# Mutating a minibinder against a Tylenchina protein

The target is the mitogen-activated protein kinase kinase 1 interacting domain-containing protein from Tylenchina.

Target sequence: MTVKIVESLEKIIRTIPDIQSILILDRDGVSVVSAGDEIRNKGMLSSCFTSSIEQARKLGMGGQRFWTFQYESHQLVLLNLEPFAVFISATPSANTGILCCLGAQLKPILDECEEIVKEVSVIQ

Starting binder sequence: DPDKIEYYEFPPNGDVNVMVVFDPKDKEYTLIIRARNPEDSPELKKIIDEVFDRIKNKKDVKIYVQ

This is the structural model for those sequences.
Amino acid sequence: MTVKIVESLEKIIRTIPDIQSILILDRDGVSVVSAGDEIRNKGMLSSCFTSSIEQARKLGMGGQRFWTFQYESHQLVLLNLEPFAVFISATPSANTGILCCLGAQLKPILDECEEIVKEVSVIQ
Amino acid sequence: DPDKIEYYEFPPNGDVNVMVVFDPKDKEYTLIIRARNPEDSPELKKIIDEVFDRIKNKKDVKIYVQ
């Protein structure tokens, strides 16, 4: 089951230019699946991401569309696709708009991730 | 109905800069982070907290009408 999910992520990486990695995390910041290069400092980034969502919720700001990070050597896009967070690493030349819109392509993959998480959880 | 978008940004000059773009009508927001190496910077969390404190208090907001 997990092998097919990784293969689907790898297909996205091969198909869309400049993507380096995709990482899917649960709400606790624990990696569910990933493909491509390792994202360093993912624990700190996940903590900041989760904290910002909680702060925004308390202020009644609604849904977070995405985070975007602009670095010298790469960019990151973080998507809030509850119950998961998705981190996408790409080269600086990647089209940020395309990265931010990957939610539709990721939906079937995230549905499979949710089923795997439910199989580990005994409760309905 | 006016499409007034709220912009919050902090700090104006720094190695790590966080901007929040908030649409109060549609109840959606985006964070834009510019940095050389934010994963190496402990300031990122503090800067995010400061931006949200400014949002809570409606401080230094810039309004953009589309």

None of these binders has been made or assayed, so all structures and binding effects are predictions.

## Design 1: Leu31Gly/Ile32Ser

Introducing Leu31Gly/Ile32Ser into the binder raises its predicted affinity. Both positions lie in its third strand, which pairs with a target strand. Gly31 keeps the backbone hydrogen bonds to target Phe66 and Thr68 but gives up leucine's contact with Trp67, while Ser32 only grazes the Thr68 that isoleucine pressed against.

Binder Tyr29 now reaches target Trp67 and hydrogen-bonds to the target's Ser52 backbone. Removing leucine may let the binder settle closer, though neither mutation can be credited alone. This becomes the working design.

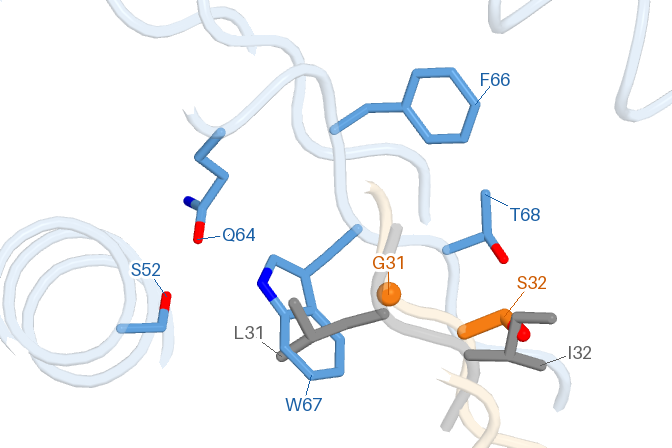
Leu31Gly/Ile32Ser, with old side chains gray, new ones orange, and target Ser52, Gln64, Phe66, Trp67 and Thr68 blue. Each close-up shows one of several predicted models, with close polar atoms joined by dashes; the discussion ignores those that don't recur across predictions.

## Design 2: Arg34Ala

Arg34Ala renders the binder neither stronger nor weaker in predicted binding. This third-strand arginine lies against target Gln70, which alanine scarcely reaches, so that contact seems to contribute little. The working design keeps Arg34.

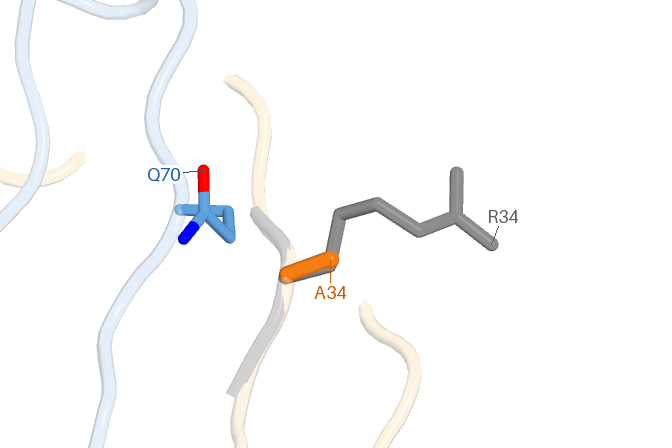
Arg34Ala beside target Gln70.

## Design 3: Val20Glu/Thr30Gln

Val20Glu/Thr30Gln is expected to lower affinity sharply. In the working design, second-strand Val20 brushes target Met61 and Trp67, while third-strand Thr30 rests on target Arg65 and Phe66. The variant cannot be placed reliably on the target. A charge near hydrophobic side chains is a plausible cause, but Gln30 may also contribute. Both mutations are dropped.

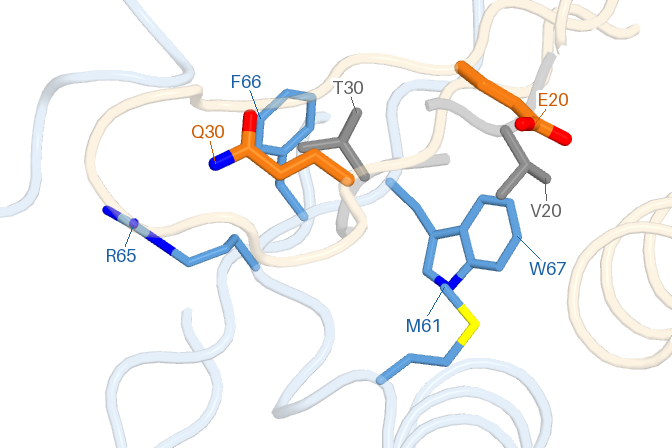
Val20Glu/Thr30Gln with target Met61, Arg65, Phe66 and Trp67.

## Design 4: Glu39Val

Introducing Glu39Val leaves predicted affinity about the same. The loop glutamate contacts target Leu45, Tyr71 and Leu76 and hydrogen-bonds to His74, whereas valine only skims Tyr71. Binder Pro38 settles against target Tyr71 and His74, perhaps compensating. The mutation is not kept.

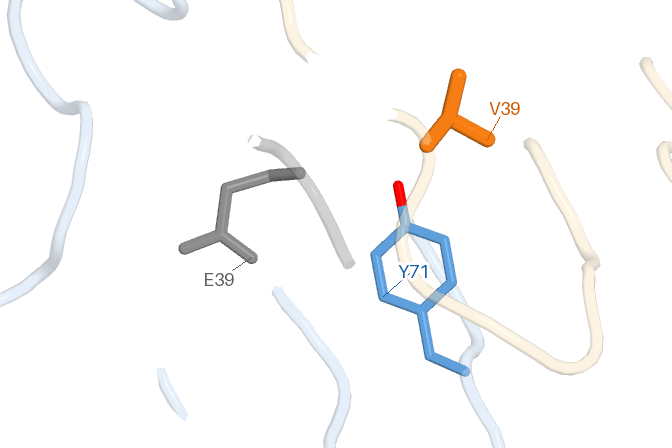
Glu39Val near target Tyr71, with the old binder overlaid on the new pose.

## Design 5: Ser41Trp

Ser41Trp makes the binder less potent in the prediction. This helix serine sits at the edge of target Met44, and tryptophan lies against both Met44 and target Asn41. The added contact does not explain the loss, though so large a ring may be awkward to accommodate. Serine stays.

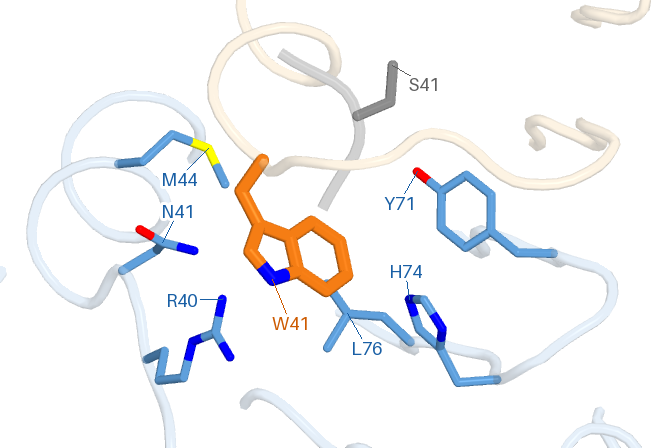
Ser41Trp overlaid on the new pose, near target Arg40, Asn41, Met44 and Tyr71.

## Design 6: Ser41Lys/Ile63Leu

Ser41Lys/Ile63Leu is expected to leave affinity intact. Lysine loses serine's faint contact with target Met44, and neither residue at position 63, in the binder's fourth strand, engages the target. Binder Tyr29 slips off target Trp67 at no evident net cost. Neither mutation is adopted.

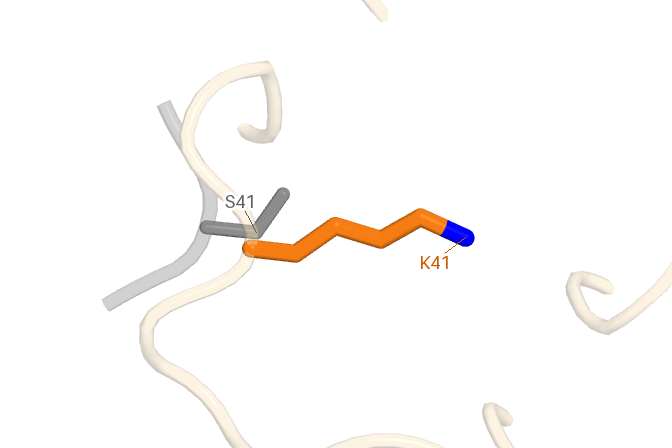
Ser41Lys, with no target residue near enough to show.

## Design 7: Ile48Leu/Ile63Met

Introducing Ile48Leu/Ile63Met greatly lowers predicted affinity. In the binder's helix, Leu48 retains isoleucine's contact with target Cys48 and adds Trp67. Binder position 63 still makes no lasting contact, and binder Glu39 loses target Tyr71. These modest changes do not account for so large a drop. The pair is discarded.

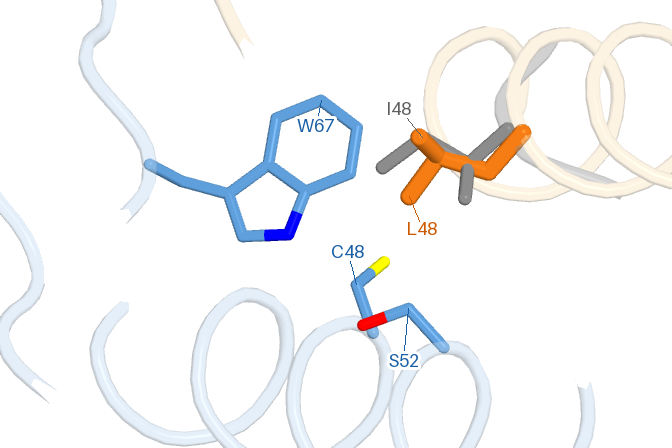
Ile48Leu with target Cys48, Ser52 and Trp67.

## Design 8: Phe52Met

Phe52Met renders the modelled binding weaker. From the binder's helix, phenylalanine spans target Ser52, Gln55, Ala56, Leu59, Met61 and Trp67. Methionine holds only Ser52 and Gln55, and binder Tyr29 also loses Trp67. A broad, rigid ring probably fills this largely hydrophobic patch better than a flexible chain. Phe52 stays.

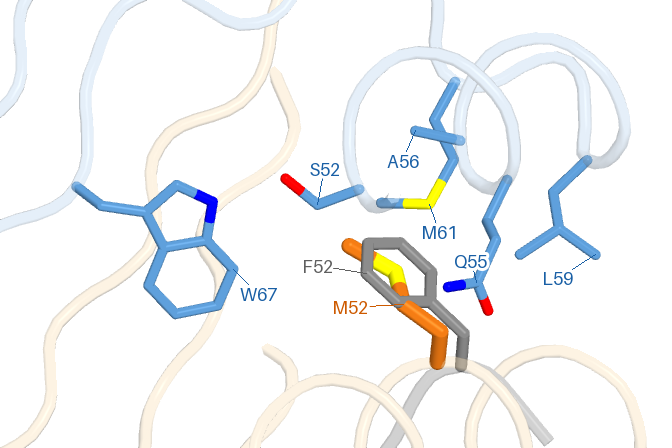
Phe52Met among target Ser52, Gln55, Ala56, Leu59, Met61 and Trp67.

## Design 9: Gly31Asn

Gly31Asn is expected to reduce affinity severely. Asparagine keeps glycine's backbone hydrogen bonds and touches target Trp67, but the binder shifts. Its Tyr29, Glu39 and Ile55 lose target Trp67, Tyr71 and Leu59, respectively. Like the original leucine, asparagine may take up room needed for a close fit. The working design keeps glycine.

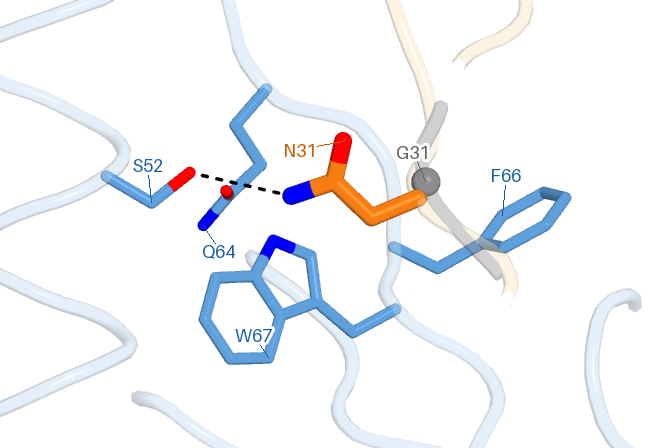
Gly31Asn with target Ser52, Gln64, Phe66 and Trp67.

## Design 10: Tyr64Gly

Introducing Tyr64Gly preserves predicted affinity. Neither residue at this fourth-strand position makes lasting contact with the target, which likely explains the tolerance. The mutation is not carried forward.

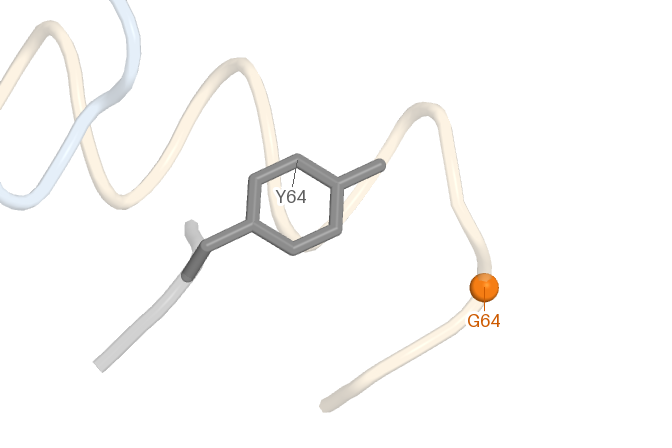
Tyr64Gly overlaid on the new pose, with no target residue in range.

## Design 11: Asn37Asp/Glu39Leu

Asn37Asp/Glu39Leu renders the binder more potent in the prediction. Loop position 37 grazes target Tyr71 before and after. Leu39 gives up glutamate's contacts with target Leu45, His74 and Leu76 and only brushes Tyr71. Binder Pro38 gains target Tyr71 and His74, binder Ile48 trades target Cys48 for Ser52, and binder Tyr29 leaves target Trp67.

Glu39Val produces the same Pro38 contacts without a benefit, so they cannot readily explain this gain. Both mutations enter the working design.

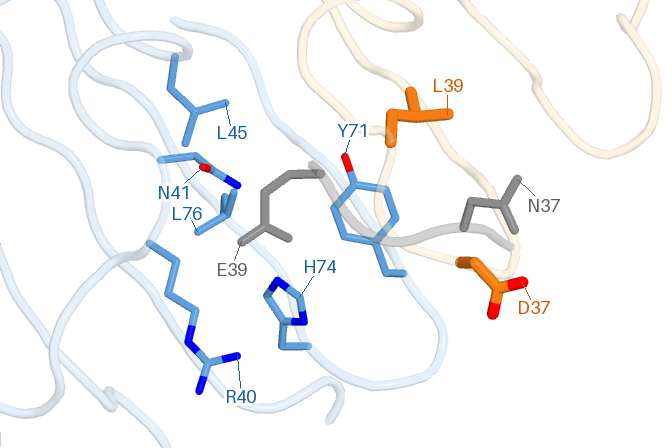
Asn37Asp/Glu39Leu with target Arg40, Asn41, Leu45, Tyr71, His74 and Leu76.

## Design 12: Glu28Gly/Asp37Ile

Glu28Gly/Asp37Ile is expected to cut affinity steeply. Glycine removes the third strand's salt bridge to target Arg65, and Ile37 loses aspartate's light touch on target Tyr71. The binder shifts, gaining contacts around target Phe69 to Tyr71 but breaking its Lys27 backbone bond to target Gly63. The salt bridge may anchor that end of the strand, although its loss is not tested alone. Neither mutation is kept.

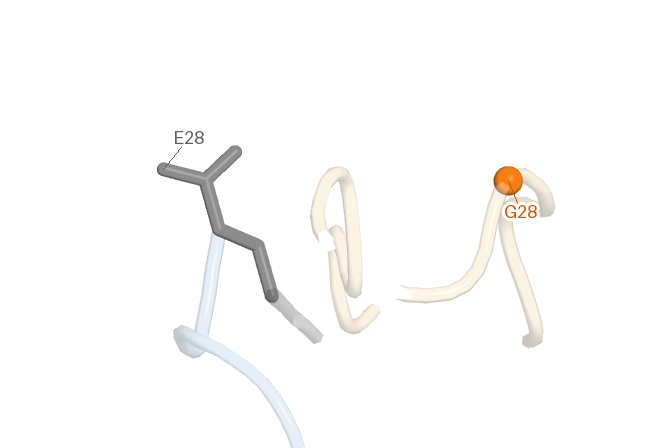
Glu28Gly overlaid on the new pose, with no target residue close enough to draw.

## Design 13: Thr30Tyr/Ile33Glu

Introducing Thr30Tyr/Ile33Glu lowers predicted affinity drastically, leaving no dependable model of the complex. In the working design's third strand, Thr30 meets target Arg65 and Phe66, and Ile33 covers target Trp67 and Phe69. Burying a carboxylate against aromatic rings is probably costly, and tyrosine's bulk may add to the problem. The pair is dropped.

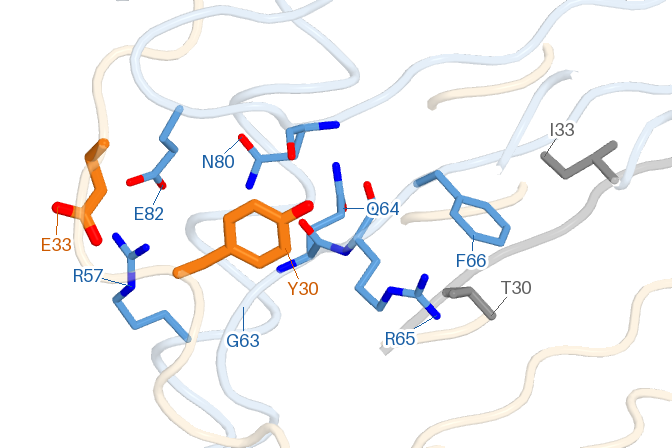
Thr30Tyr/Ile33Glu laid onto the earlier pose, near target Gly63, Gln64, Arg65 and Phe66.

## Design 14: Tyr29Phe

Tyr29Phe makes the computed binding stronger. Removing the hydroxyl costs this third-strand residue its hydrogen bonds to target Gln64 and the Ser52 backbone. The ring still lies against target Ala56, Met61, Gly63 and Gln64 and regains Trp67, with the strand pairing intact. Binder Leu39 also closes on target Tyr71.

The site around the ring seems to reward nonpolar packing more than those hydrogen bonds. Phe29 joins the working design.

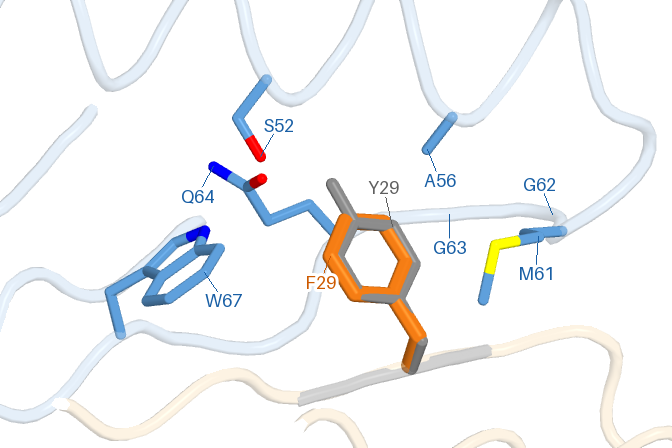
Tyr29Phe among target Ser52, Ala56, Met61, Gln64 and Trp67.

## Design 15: Phe22His/Leu44Ile

Phe22His/Leu44Ile is expected to lower affinity. In the binder's second strand, His22 keeps phenylalanine's contact with target Met61 and adds a hydrogen bond to its backbone. In the helix, Ile44 touches target Cys48 and Phe69 as leucine does. Binder Phe29, however, loses target Trp67. A polar ring may suit the surroundings of Met61 less well. Both mutations are set aside.

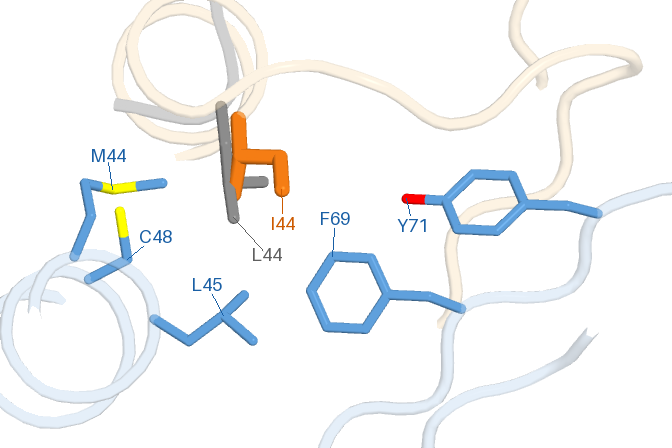
Leu44Ile with target Met44, Leu45, Cys48, Phe69 and Tyr71.

## Design 16: Leu44Ile

Introducing Leu44Ile alone keeps predicted affinity about level. Contacts with target Cys48 and Phe69 persist, and binder Lys45 now reaches Cys48 too. This points to Phe22His, alone or in combination, as the source of the previous loss. The working design retains leucine.

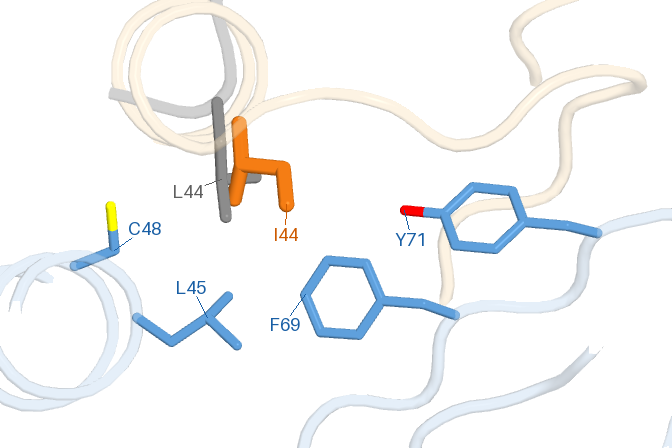
Leu44Ile with target Leu45, Cys48, Phe69 and Tyr71.

## Design 17: Asp26Glu/Ile48Phe

Asp26Glu/Ile48Phe renders the binder weaker in predicted binding. Loop position 26 has no stable target contact either way. Phe48 keeps isoleucine's contacts with target Ser52 and Trp67 and adds Cys48 and Phe69. The contacts leave the loss unexplained, though the ring may crowd the interface. Neither mutation is adopted.

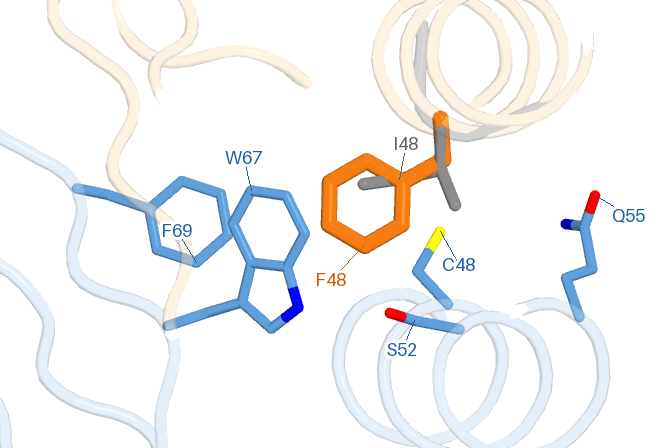
Ile48Phe with target Cys48, Ser52, Gln55, Trp67 and Phe69.

## Tyr29Phe/Leu31Gly/Ile32Ser/Asn37Asp/Glu39Leu together

Design 14, which carries these five mutations, is the best overall. Its predicted binding is far stronger than the starting binder's, and its interface is modelled with confidence.

Final binder sequence: DPDKIEYYEFPPNGDVNVMVVFDPKDKEFTGSIRARDPLDSPELKKIIDEVFDRIKNKKDVKIYVQ

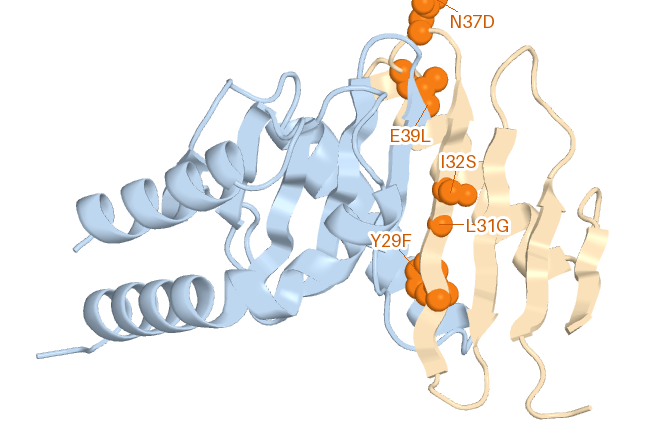
The final complex, with the target pale blue, the binder pale orange and mutated side chains as orange spheres.

## What this target wants from a binder

The predictions favor a binder strand, spanning positions 27 to 35, whose backbone pairs with the target from Gly63 to Gln70. Along it, they favor phenylalanine over tyrosine at 29 and a space-saving glycine at 31. Paired mutations also suggest keeping an acidic residue at 28 for target Arg65, and a hydrophobic one at 33 for target Trp67 and Phe69.

Beside the strand, the target surface around Leu59, Met61 and Trp67 appears to prefer well-fitted nonpolar side chains: phenylalanine at binder position 52 and probably 22, and, less certainly, isoleucine at 48. Binder position 44 accepts leucine or isoleucine, and loop residues Asp37 and Leu39 are favored as a pair.

The predictions argue against asparagine at binder position 31, tryptophan at 41 and, on paired evidence only, glutamate at 20 or 33 and larger residues at 30. Extra contacts or hydrogen bonds do not by themselves mean higher predicted affinity.